Nanobody variants against the protease Prp

A cysteine set in a helix is the landmark of this site on Prp, the ribosomal processing cysteine protease. The binding surface follows that helix and spreads onto the neighbouring strands and a short loop.

The target sequence is: MIQVKLTKEKNKTTITARGHAQYSVKGSDIVCASFSTLLTHTVNNCTDVAVKDERGLFTAKFEDVNSIGNQTMLKAFENTVNQLAEQYGKYITVEEVSL

The starting nanobody (VHH) is: EVQLVESGGGVVQPGGSLRLSCAASGFNFLISIMSWVRQAPGKGPEWVSSIYGITDFARYADSVKGRFTISRDNSKNTLYLQMNSLRPEDTALYYCARDKGFPGGGLFDYSSQGTLVTVSS

Predicted structure:
Amino acid sequence: MIQVKLTKEKNKTTITARGHAQYSVKGSDIVCASFSTLLTHTVNNCTDVAVKDERGLFTAKFEDVNSIGNQTMLKAFENTVNQLAEQYGKYITVEEVSL
Amino acid sequence: EVQLVESGGGVVQPGGSLRLSCAASGFNFLISIMSWVRQAPGKGPEWVSSIYGITDFARYADSVKGRFTISRDNSKNTLYLQMNSLRPEDTALYYCARDKGFPGGGLFDYSSQGTLVTVSS
């Protein structure tokens, strides 16, 4: 299961993801490939993004939240990842936190 | 600057094993799709395996499925290919590449120079 957390703060947004592709089961493959592509697309089309992976916890930190481009990309990510979690709730969950 | 430096090639008997490594630098390795490609003498490039960033989901060509394992160590920015049960037809120049497209599409923007793997008795 992929566990996604979106944390929105005054000056930054952080996306964390835990749970690597541990399933060889059909359905899990679709979710893993889709989520990897979705998050990679978002990171690549935003400015001022720092990424790290610490023992299977992937973190992307978006520092330029005032950018219209970043706001648009992050909104699209949020909408699409929630749609993915609605359809594949056995394989991916999303928690959203506003601070 | 993007750099991909591979190692681990050599000569091995049929049925043997080798592990290739590819050290990456100068780009966002964590989110990149990374691939292994081989080119046998007198033939065109053949996609071998790819691994997605973030989830580490792996894909394999049918010819190597069950014998080869792709992996990555994000703390070392290093891609690996474990090759088991090697056959003479696995003899090729092996190189790693950053995939600009999706696994199996052959759309690479950077590749290493290659390391020779020879499987012969």
């Amino acid at each position: 299961m992929i566990q996604v957390k979106l944390t929105k703060e005054k000056n930054k947004t952080t996306i964390t993801a835990r749970g690597h592709a541990q399933y060889s089961v059909k359905g899990s493959d679709i979710v893993c490939a889709s989520f990897s592509t979705l998050l990679t697309h978002t990171v690549n089309n935003c400015t001022d993004v720092a990424v790290k992976d610490e023992r299977g916890l992937f973190t992307a930190k978006f520092e330029d939240v005032n950018s219209i481009g970043n706001q648009t990309m992050l909104k699209a990510f949020e909408n699409t990842v929630n749609q993915l979690a609605e359809q594949y709730g056995k394989y991916i969950t999303v928690e959203e936190v506003s601070l | 600057e993007v750099q991909l430096v591979e190692s681990g090639g050599g000569v091995v008997q049929p049925g043997g094993s080798l592990r290739l490594s590819c050290a990456a630098s100068g780009f966002n390795f964590l989110i990149s799709i990374m691939s292994w490609v081989r080119q046998a003498p007198g033939k065109g490039p053949e996609w071998v395996s790819s691994i997605y960033g973030i989830t580490d989901f792996a894909r394999y060509a049918d010819s190597v499925k069950g014998r080869f394992t792709i992996s990555r160590d994000n703390s070392k920015n290093t891609l690996y290919l474990q090759m088991n049960s090697l056959r003479p037809e696995d003899t090729a120049l092996y190189y790693c590449a950053r995939d600009k497209g999706f696994p199996g599409g052959g759309l690479f923007d950077y590749s290493s120079q290659g390391t020779l793997v020879t499987v012969s008795s």

All structures here are computed, and each verdict on binding is a prediction from the modelled interface rather than a measurement. Residues are numbered sequentially along each chain, without an antibody numbering scheme.

In the starting model, the binder's CDR2 lies along the target helix from Asp29 to Leu39 and makes backbone hydrogen bonds to the target loop at His20 and Ala21. CDR1 spans target Thr40 and Val43 on the helix, and Val51 to Asp53 and Phe58 on the strands. The binder's framework Asn74 hydrogen bonds to target Asp53, and Phe102 of CDR3 touches target Thr37. Each candidate is made from the best design so far, the parent, and compared with it.

1. The first candidate has isoleucine in place of Leu30, a CDR1 residue that rests against target Val51, Lys52 and Asp53. Predicted binding is essentially unchanged, and the parent stays. Isoleucine keeps those contacts and also reaches target Phe58, so either aliphatic shape seems able to cover this stretch of strand.

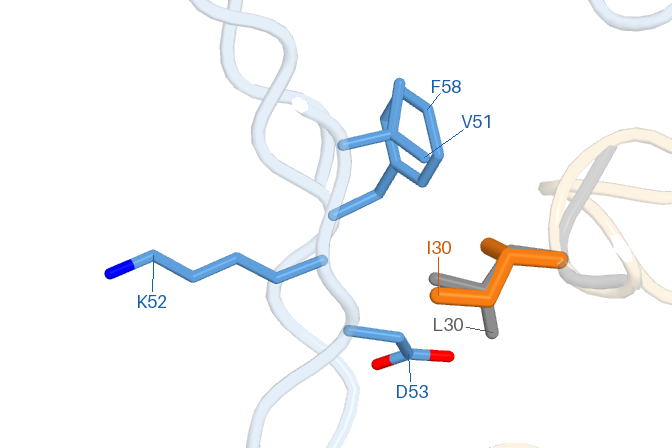
Isoleucine (orange) in place of binder Leu30 (gray), with target Val51, Lys52, Asp53 and Phe58 in blue. These views use one predicted model apiece and draw its polar contacts as dashes; the discussion ignores those that don't recur across predictions.

2. Two CDR2 substitutions come together: alanine in place of Ile54 and phenylalanine in place of Thr55. Ile54 sits among target Phe35, Ser36, Leu39 and Phe58, with its backbone bonded to His20. Thr55 touches target Cys32, hydrogen bonds to Ser36 and pairs backbone to backbone with Ala21. The pair is predicted to weaken binding greatly, and the model cannot place the binder reliably. Alanine may leave a hydrophobic hollow unfilled, or phenylalanine may crowd the space beside the helix, but their effects cannot be separated.

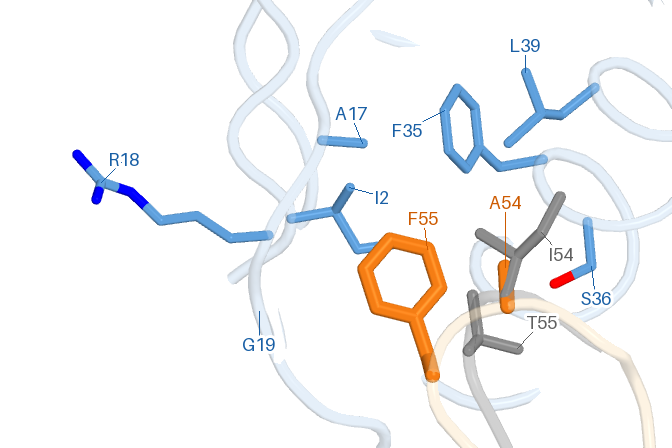
Alanine in place of binder Ile54 and phenylalanine in place of Thr55, with target residues including Ile2, Phe35, Ser36 and Leu39.

3. Next comes alanine in place of Ile31, whose side chain lies on target Thr40, Val43 and Phe58 while its backbone bonds to Thr40. This is predicted to weaken binding. The new contacts are uncertain, but a methyl group is probably too small to bridge helix and strand as isoleucine does.

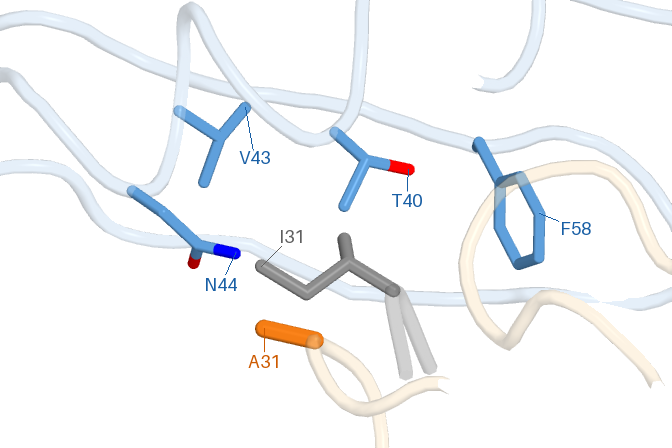
Alanine in place of binder Ile31, beside target Thr40, Val43, Asn44 and Phe58.

4. This candidate carries tyrosine in place of Leu30, on the target strand from Val51 to Asp53, and arginine in place of Ile54, against target Phe35, Leu39 and Phe58. Together they are predicted to weaken binding sharply, and no dependable pose emerges. Burying a charge among those nonpolar side chains is a plausible cause, although the bulkier tyrosine could contribute.

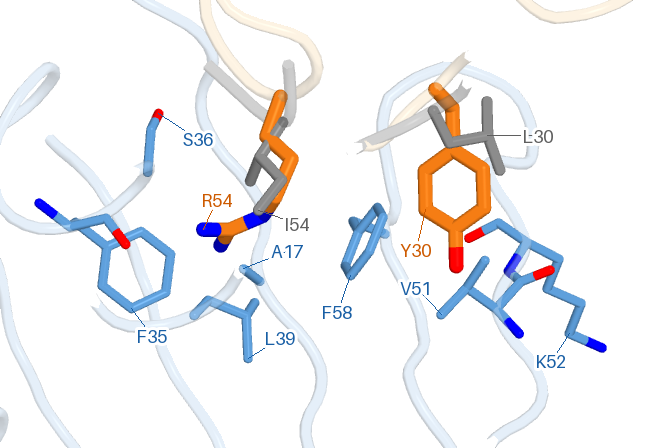
Tyrosine in place of binder Leu30 and arginine in place of Ile54, laid onto the parent's pose near target Phe35, Leu39, Val51 and Phe58.

5. Valine in place of Asn28 accompanies leucine in place of Ile54. The asparagine only grazes target Val51, whereas the isoleucine occupies the target patch of Phe35, Leu39 and Phe58. A large weakening of binding is predicted, with the binder's position left unresolved. Leucine preserves size and hydrophobicity, so the patch may be sensitive to where a side chain branches, but an effect of the valine cannot be excluded.

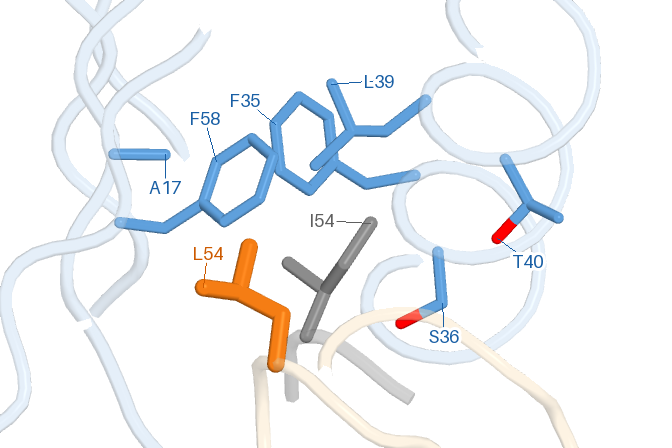
Leucine in place of binder Ile54, with target Phe35, Ser36, Leu39 and Phe58.

6. Here isoleucine in place of Leu30 is paired with tyrosine in place of Phe57. The leucine contacts target Val51 to Asp53, and the phenylalanine covers target Ala21, Asp29 and Cys32 near the start of the helix. The candidate is predicted to bind about as well as the parent and is not carried forward. Tyrosine adds contacts with target Tyr23 and Ala33, while isoleucine trades target Val51 for Phe58. Touching more of the surface evidently need not bring a gain.

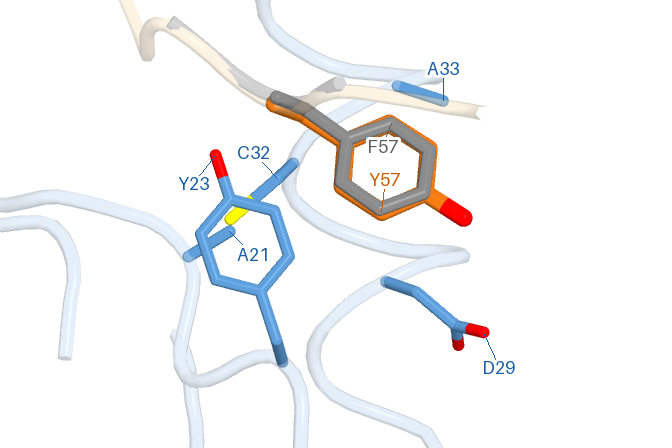
Tyrosine in place of binder Phe57, with target Ala21, Tyr23, Asp29, Cys32 and Ala33.

7. The substitutions are asparagine in place of Leu30, which lies along target Val51 to Asp53, and phenylalanine in place of Thr55, which meets target Ala21, Cys32 and Ser36. They are predicted to weaken binding severely, and the resulting pose is too uncertain to read. Both candidates with this phenylalanine fare badly, which suggests that the ring does not fit, though each has a second substitution. Here the asparagine may also cost nonpolar contact with the strand.

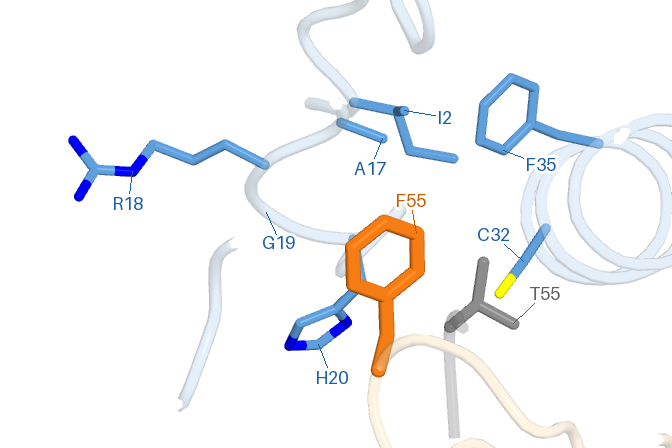
Phenylalanine in place of binder Thr55, with target residues including Ile2, His20, Cys32 and Phe35.

8. Glutamine in place of Thr55 changes only the residue that touches target Cys32 and bonds to Ser36 and Ala21. It is predicted to weaken binding. No trustworthy contacts can be assigned, but polarity alone appears insufficient. Threonine holds its hydroxyl close to the backbone, and the longer amide may overshoot the target serine.

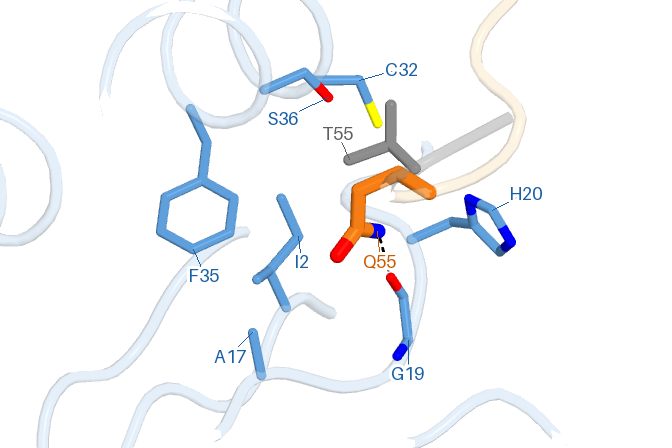
Glutamine in place of binder Thr55, near target His20, Cys32, Phe35 and Ser36.

9. In CDR3, tyrosine in place of Phe102 adds a hydroxyl to the ring that leans on target Thr37. The substitution is predicted to weaken binding, and the model does not settle on a pose. The hydroxyl might lose water without finding a partner, but the known contacts do not explain the result.

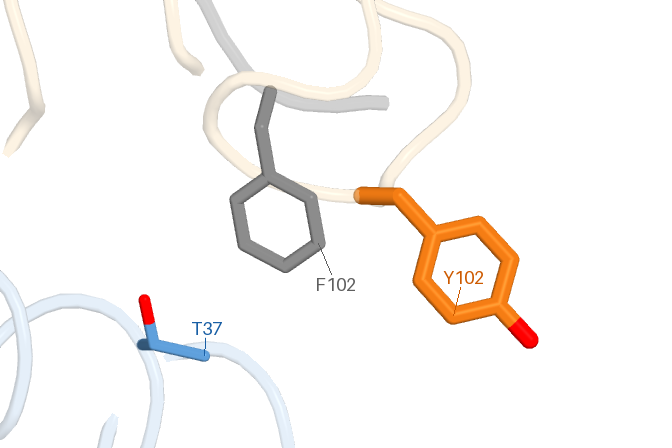
Tyrosine in place of binder Phe102, laid onto the parent's pose beside target Thr37.

10. This candidate puts tyrosine in place of Gly53, a CDR2 residue whose backbone hydrogen bonds to target Ser36. Binding is predicted to weaken greatly. Although the new arrangement is uncertain, the parent's loop runs close to the helix here, and a large ring would probably push the two apart.

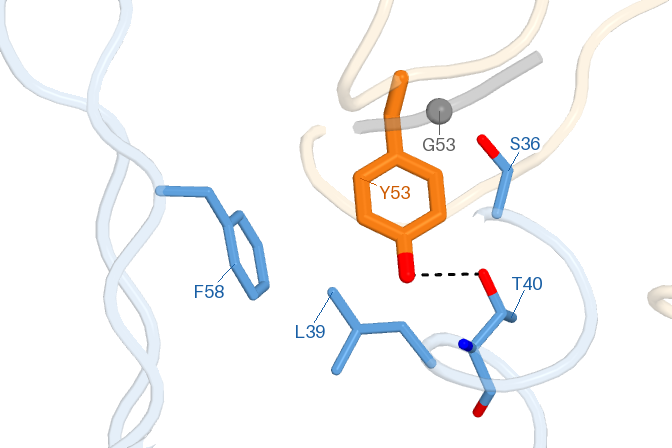
Tyrosine in place of binder Gly53, with target Ser36, Leu39, Thr40 and Phe58.

11. Proline in place of Gly53 alters the same residue, with its backbone bond to target Ser36. This is predicted to strengthen binding, and the candidate becomes the parent. Proline keeps the bond and adds contact with target Thr40, although binder Ile54 no longer touches Ser36. Its compact ring seems to fill a space too small for tyrosine, and it may also steady the loop in the bound shape.

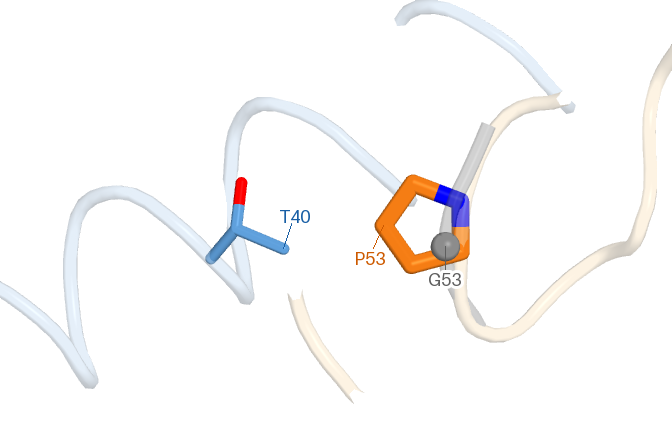
Proline in place of binder Gly53, beside target Thr40.

12. Next is arginine in place of Tyr52, whose ring lies against target Ala33 and Ser36. Predicted binding hardly moves, so the parent keeps its tyrosine. Arginine retains both contacts and hydrogen bonds to target Ser36 and Thr37, but binder Thr55 loses its own bond to Ser36. The gains and the loss may roughly cancel.

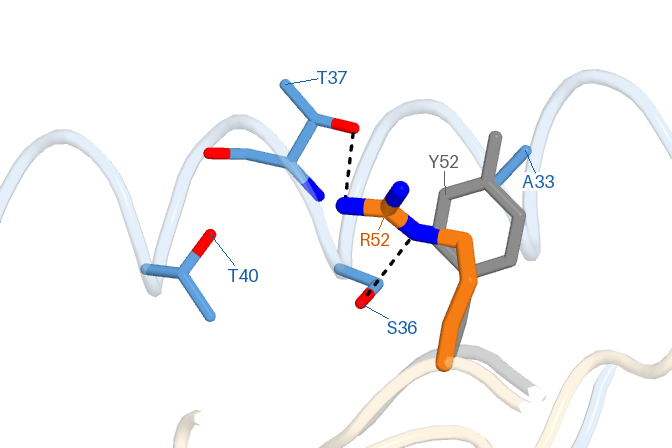
Arginine in place of binder Tyr52, with target Ala33, Ser36, Thr37 and Thr40.

13. CDR1 receives arginine in place of Asn28 and isoleucine in place of Leu30. In this parent the asparagine just brushes target Val51, and the leucine touches Val51 and Lys52. The combination is predicted to strengthen binding, and both substitutions are carried forward. Arginine hydrogen bonds to target Asn44 and the backbone of Val49, while isoleucine covers target Val51, Lys52, Asp53 and Phe58. Because isoleucine makes little difference in candidates 1 and 6, arginine's longer reach is a plausible explanation, but neither is tested alone on this parent.

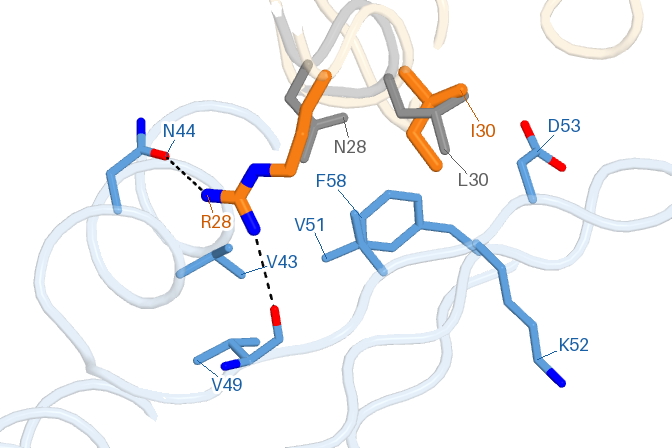
Arginine in place of binder Asn28 and isoleucine in place of Leu30, with target residues including Asn44, Val49, Val51 and Phe58.

14. Asparagine in place of Ile31 changes a side chain that now rests on target Thr40 and Phe58. The prediction is a steep weakening of binding, without a reliable pose. Asparagine is not much smaller than isoleucine, but it is polar. Taken with the alanine of candidate 3, this suggests that the position needs both bulk and hydrophobicity.

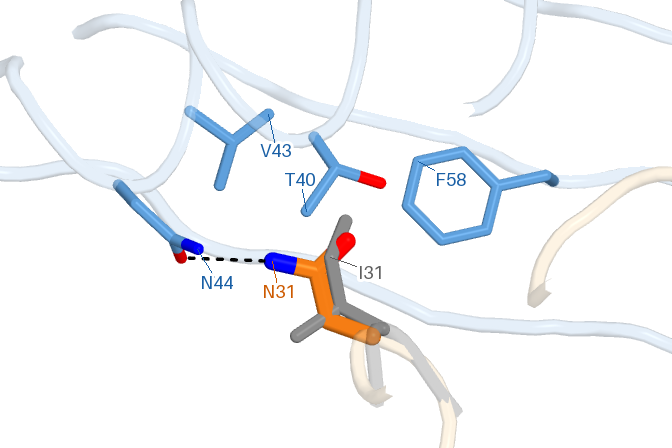
Asparagine in place of binder Ile31, beside target Thr40, Val43, Asn44 and Phe58.

15. This candidate has leucine in place of Gly106, a CDR3 residue with no consistent contact with the target. It is predicted to strengthen binding and becomes the parent. Leucine makes no consistent contact either, so the interface does not explain the gain. Replacing a glycine might limit the flexibility of this glycine-rich loop.

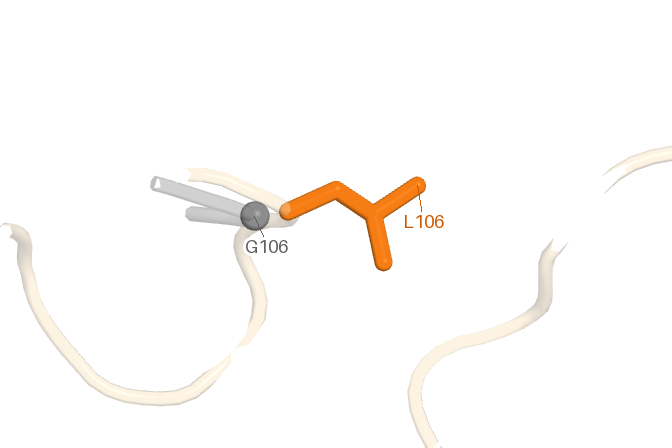
Leucine in place of binder Gly106, with no target residue near enough to be drawn.

16. Valine in place of Phe57 shortens a side chain that now touches target Asp29, Cys32 and Ala33. Binding is predicted to stay about level, and the parent is retained. Valine reaches the same residues, and binder Arg28 regains a hydrogen bond to target Asn44 that is absent from the current parent's model. With tyrosine also tolerated earlier, this position seems undemanding about size.

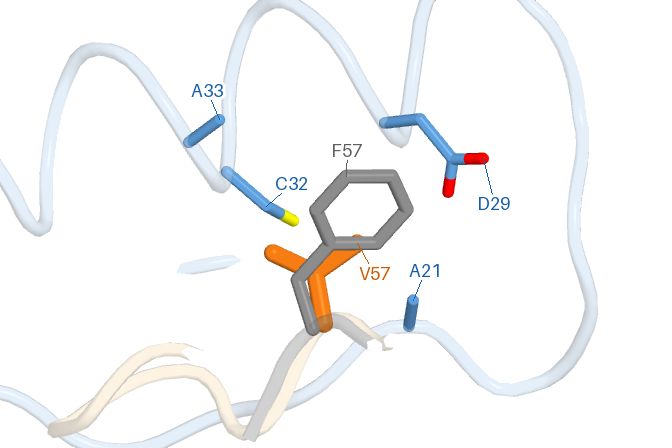
Valine in place of binder Phe57, with target Ala21, Asp29, Cys32 and Ala33.

17. Glutamate in place of Ile30 changes the residue lying across target Val51, Lys52, Asp53 and Phe58. It is predicted to weaken binding, and the parent stands. Only the contact with Val51 survives. A carboxylate probably covers this surface less well than leucine or isoleucine, and target Asp53 may repel it despite the neighbouring lysine.

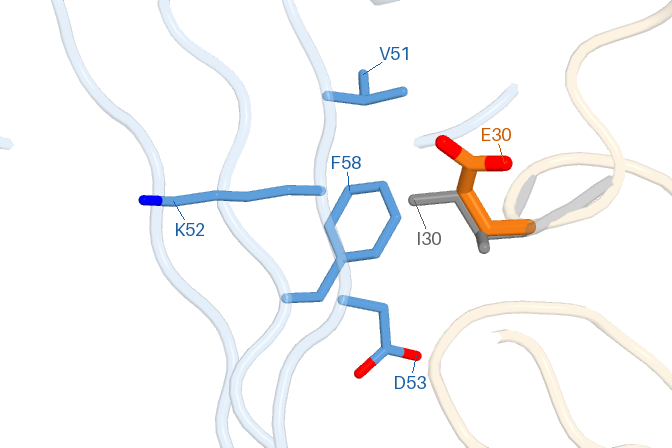
Glutamate in place of binder Ile30, with target Val51, Lys52, Asp53 and Phe58.

The best design of the series is candidate 15: EVQLVESGGGVVQPGGSLRLSCAASGFRFIISIMSWVRQAPGKGPEWVSSIYPITDFARYADSVKGRFTISRDNSKNTLYLQMNSLRPEDTALYYCARDKGFPGGLLFDYSSQGTLVTVSS

It differs from the start by arginine in place of Asn28, isoleucine in place of Leu30, proline in place of Gly53 and leucine in place of Gly106. Together these are predicted to strengthen binding greatly, though the modelled interface carries only moderate confidence.

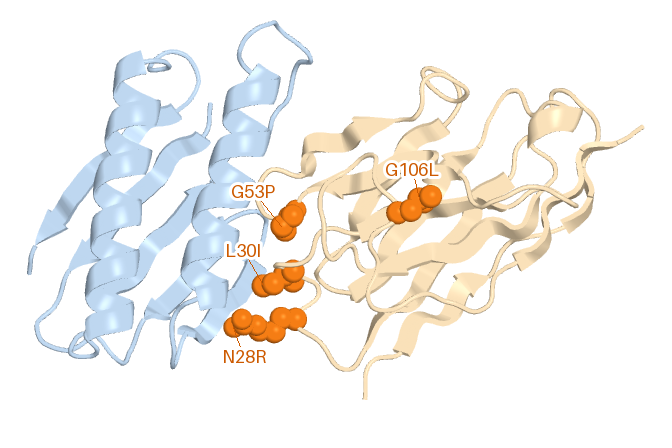
The whole final complex, with the target in pale blue, the binder in pale orange and the side chains that differ from the start as orange spheres.

Against this target, the predictions favor a close, largely nonpolar fit along the helix and adjoining strands. Binder Ile31 covers target Thr40 and Phe58, and a smaller or polar replacement is predicted to weaken binding. Binder Ile54 sits against target Phe35, Leu39 and Phe58, and every candidate that replaces it fares much worse, although none changes it alone. Binder position 30 suits leucine or isoleucine on the strand, with glutamate disfavored.

Around target Ser36, the models prefer compact residues. Proline at binder position 53 keeps the backbone hydrogen bond while touching target Thr40. Threonine at 55 bonds to Ser36 and, in the final model, to the backbone of target Cys32. Long or aromatic side chains are best avoided at these two positions.

Elsewhere, the predictions favor arginine at binder position 28, reaching the backbone of target Val49, in combination with Ile30. They also favor phenylalanine over tyrosine at 102, against target Thr37, and leucine over glycine at 106, despite its lack of steady contact. Binder positions 52 and 57 offer more freedom, since the alternatives tried there leave predicted binding about the same.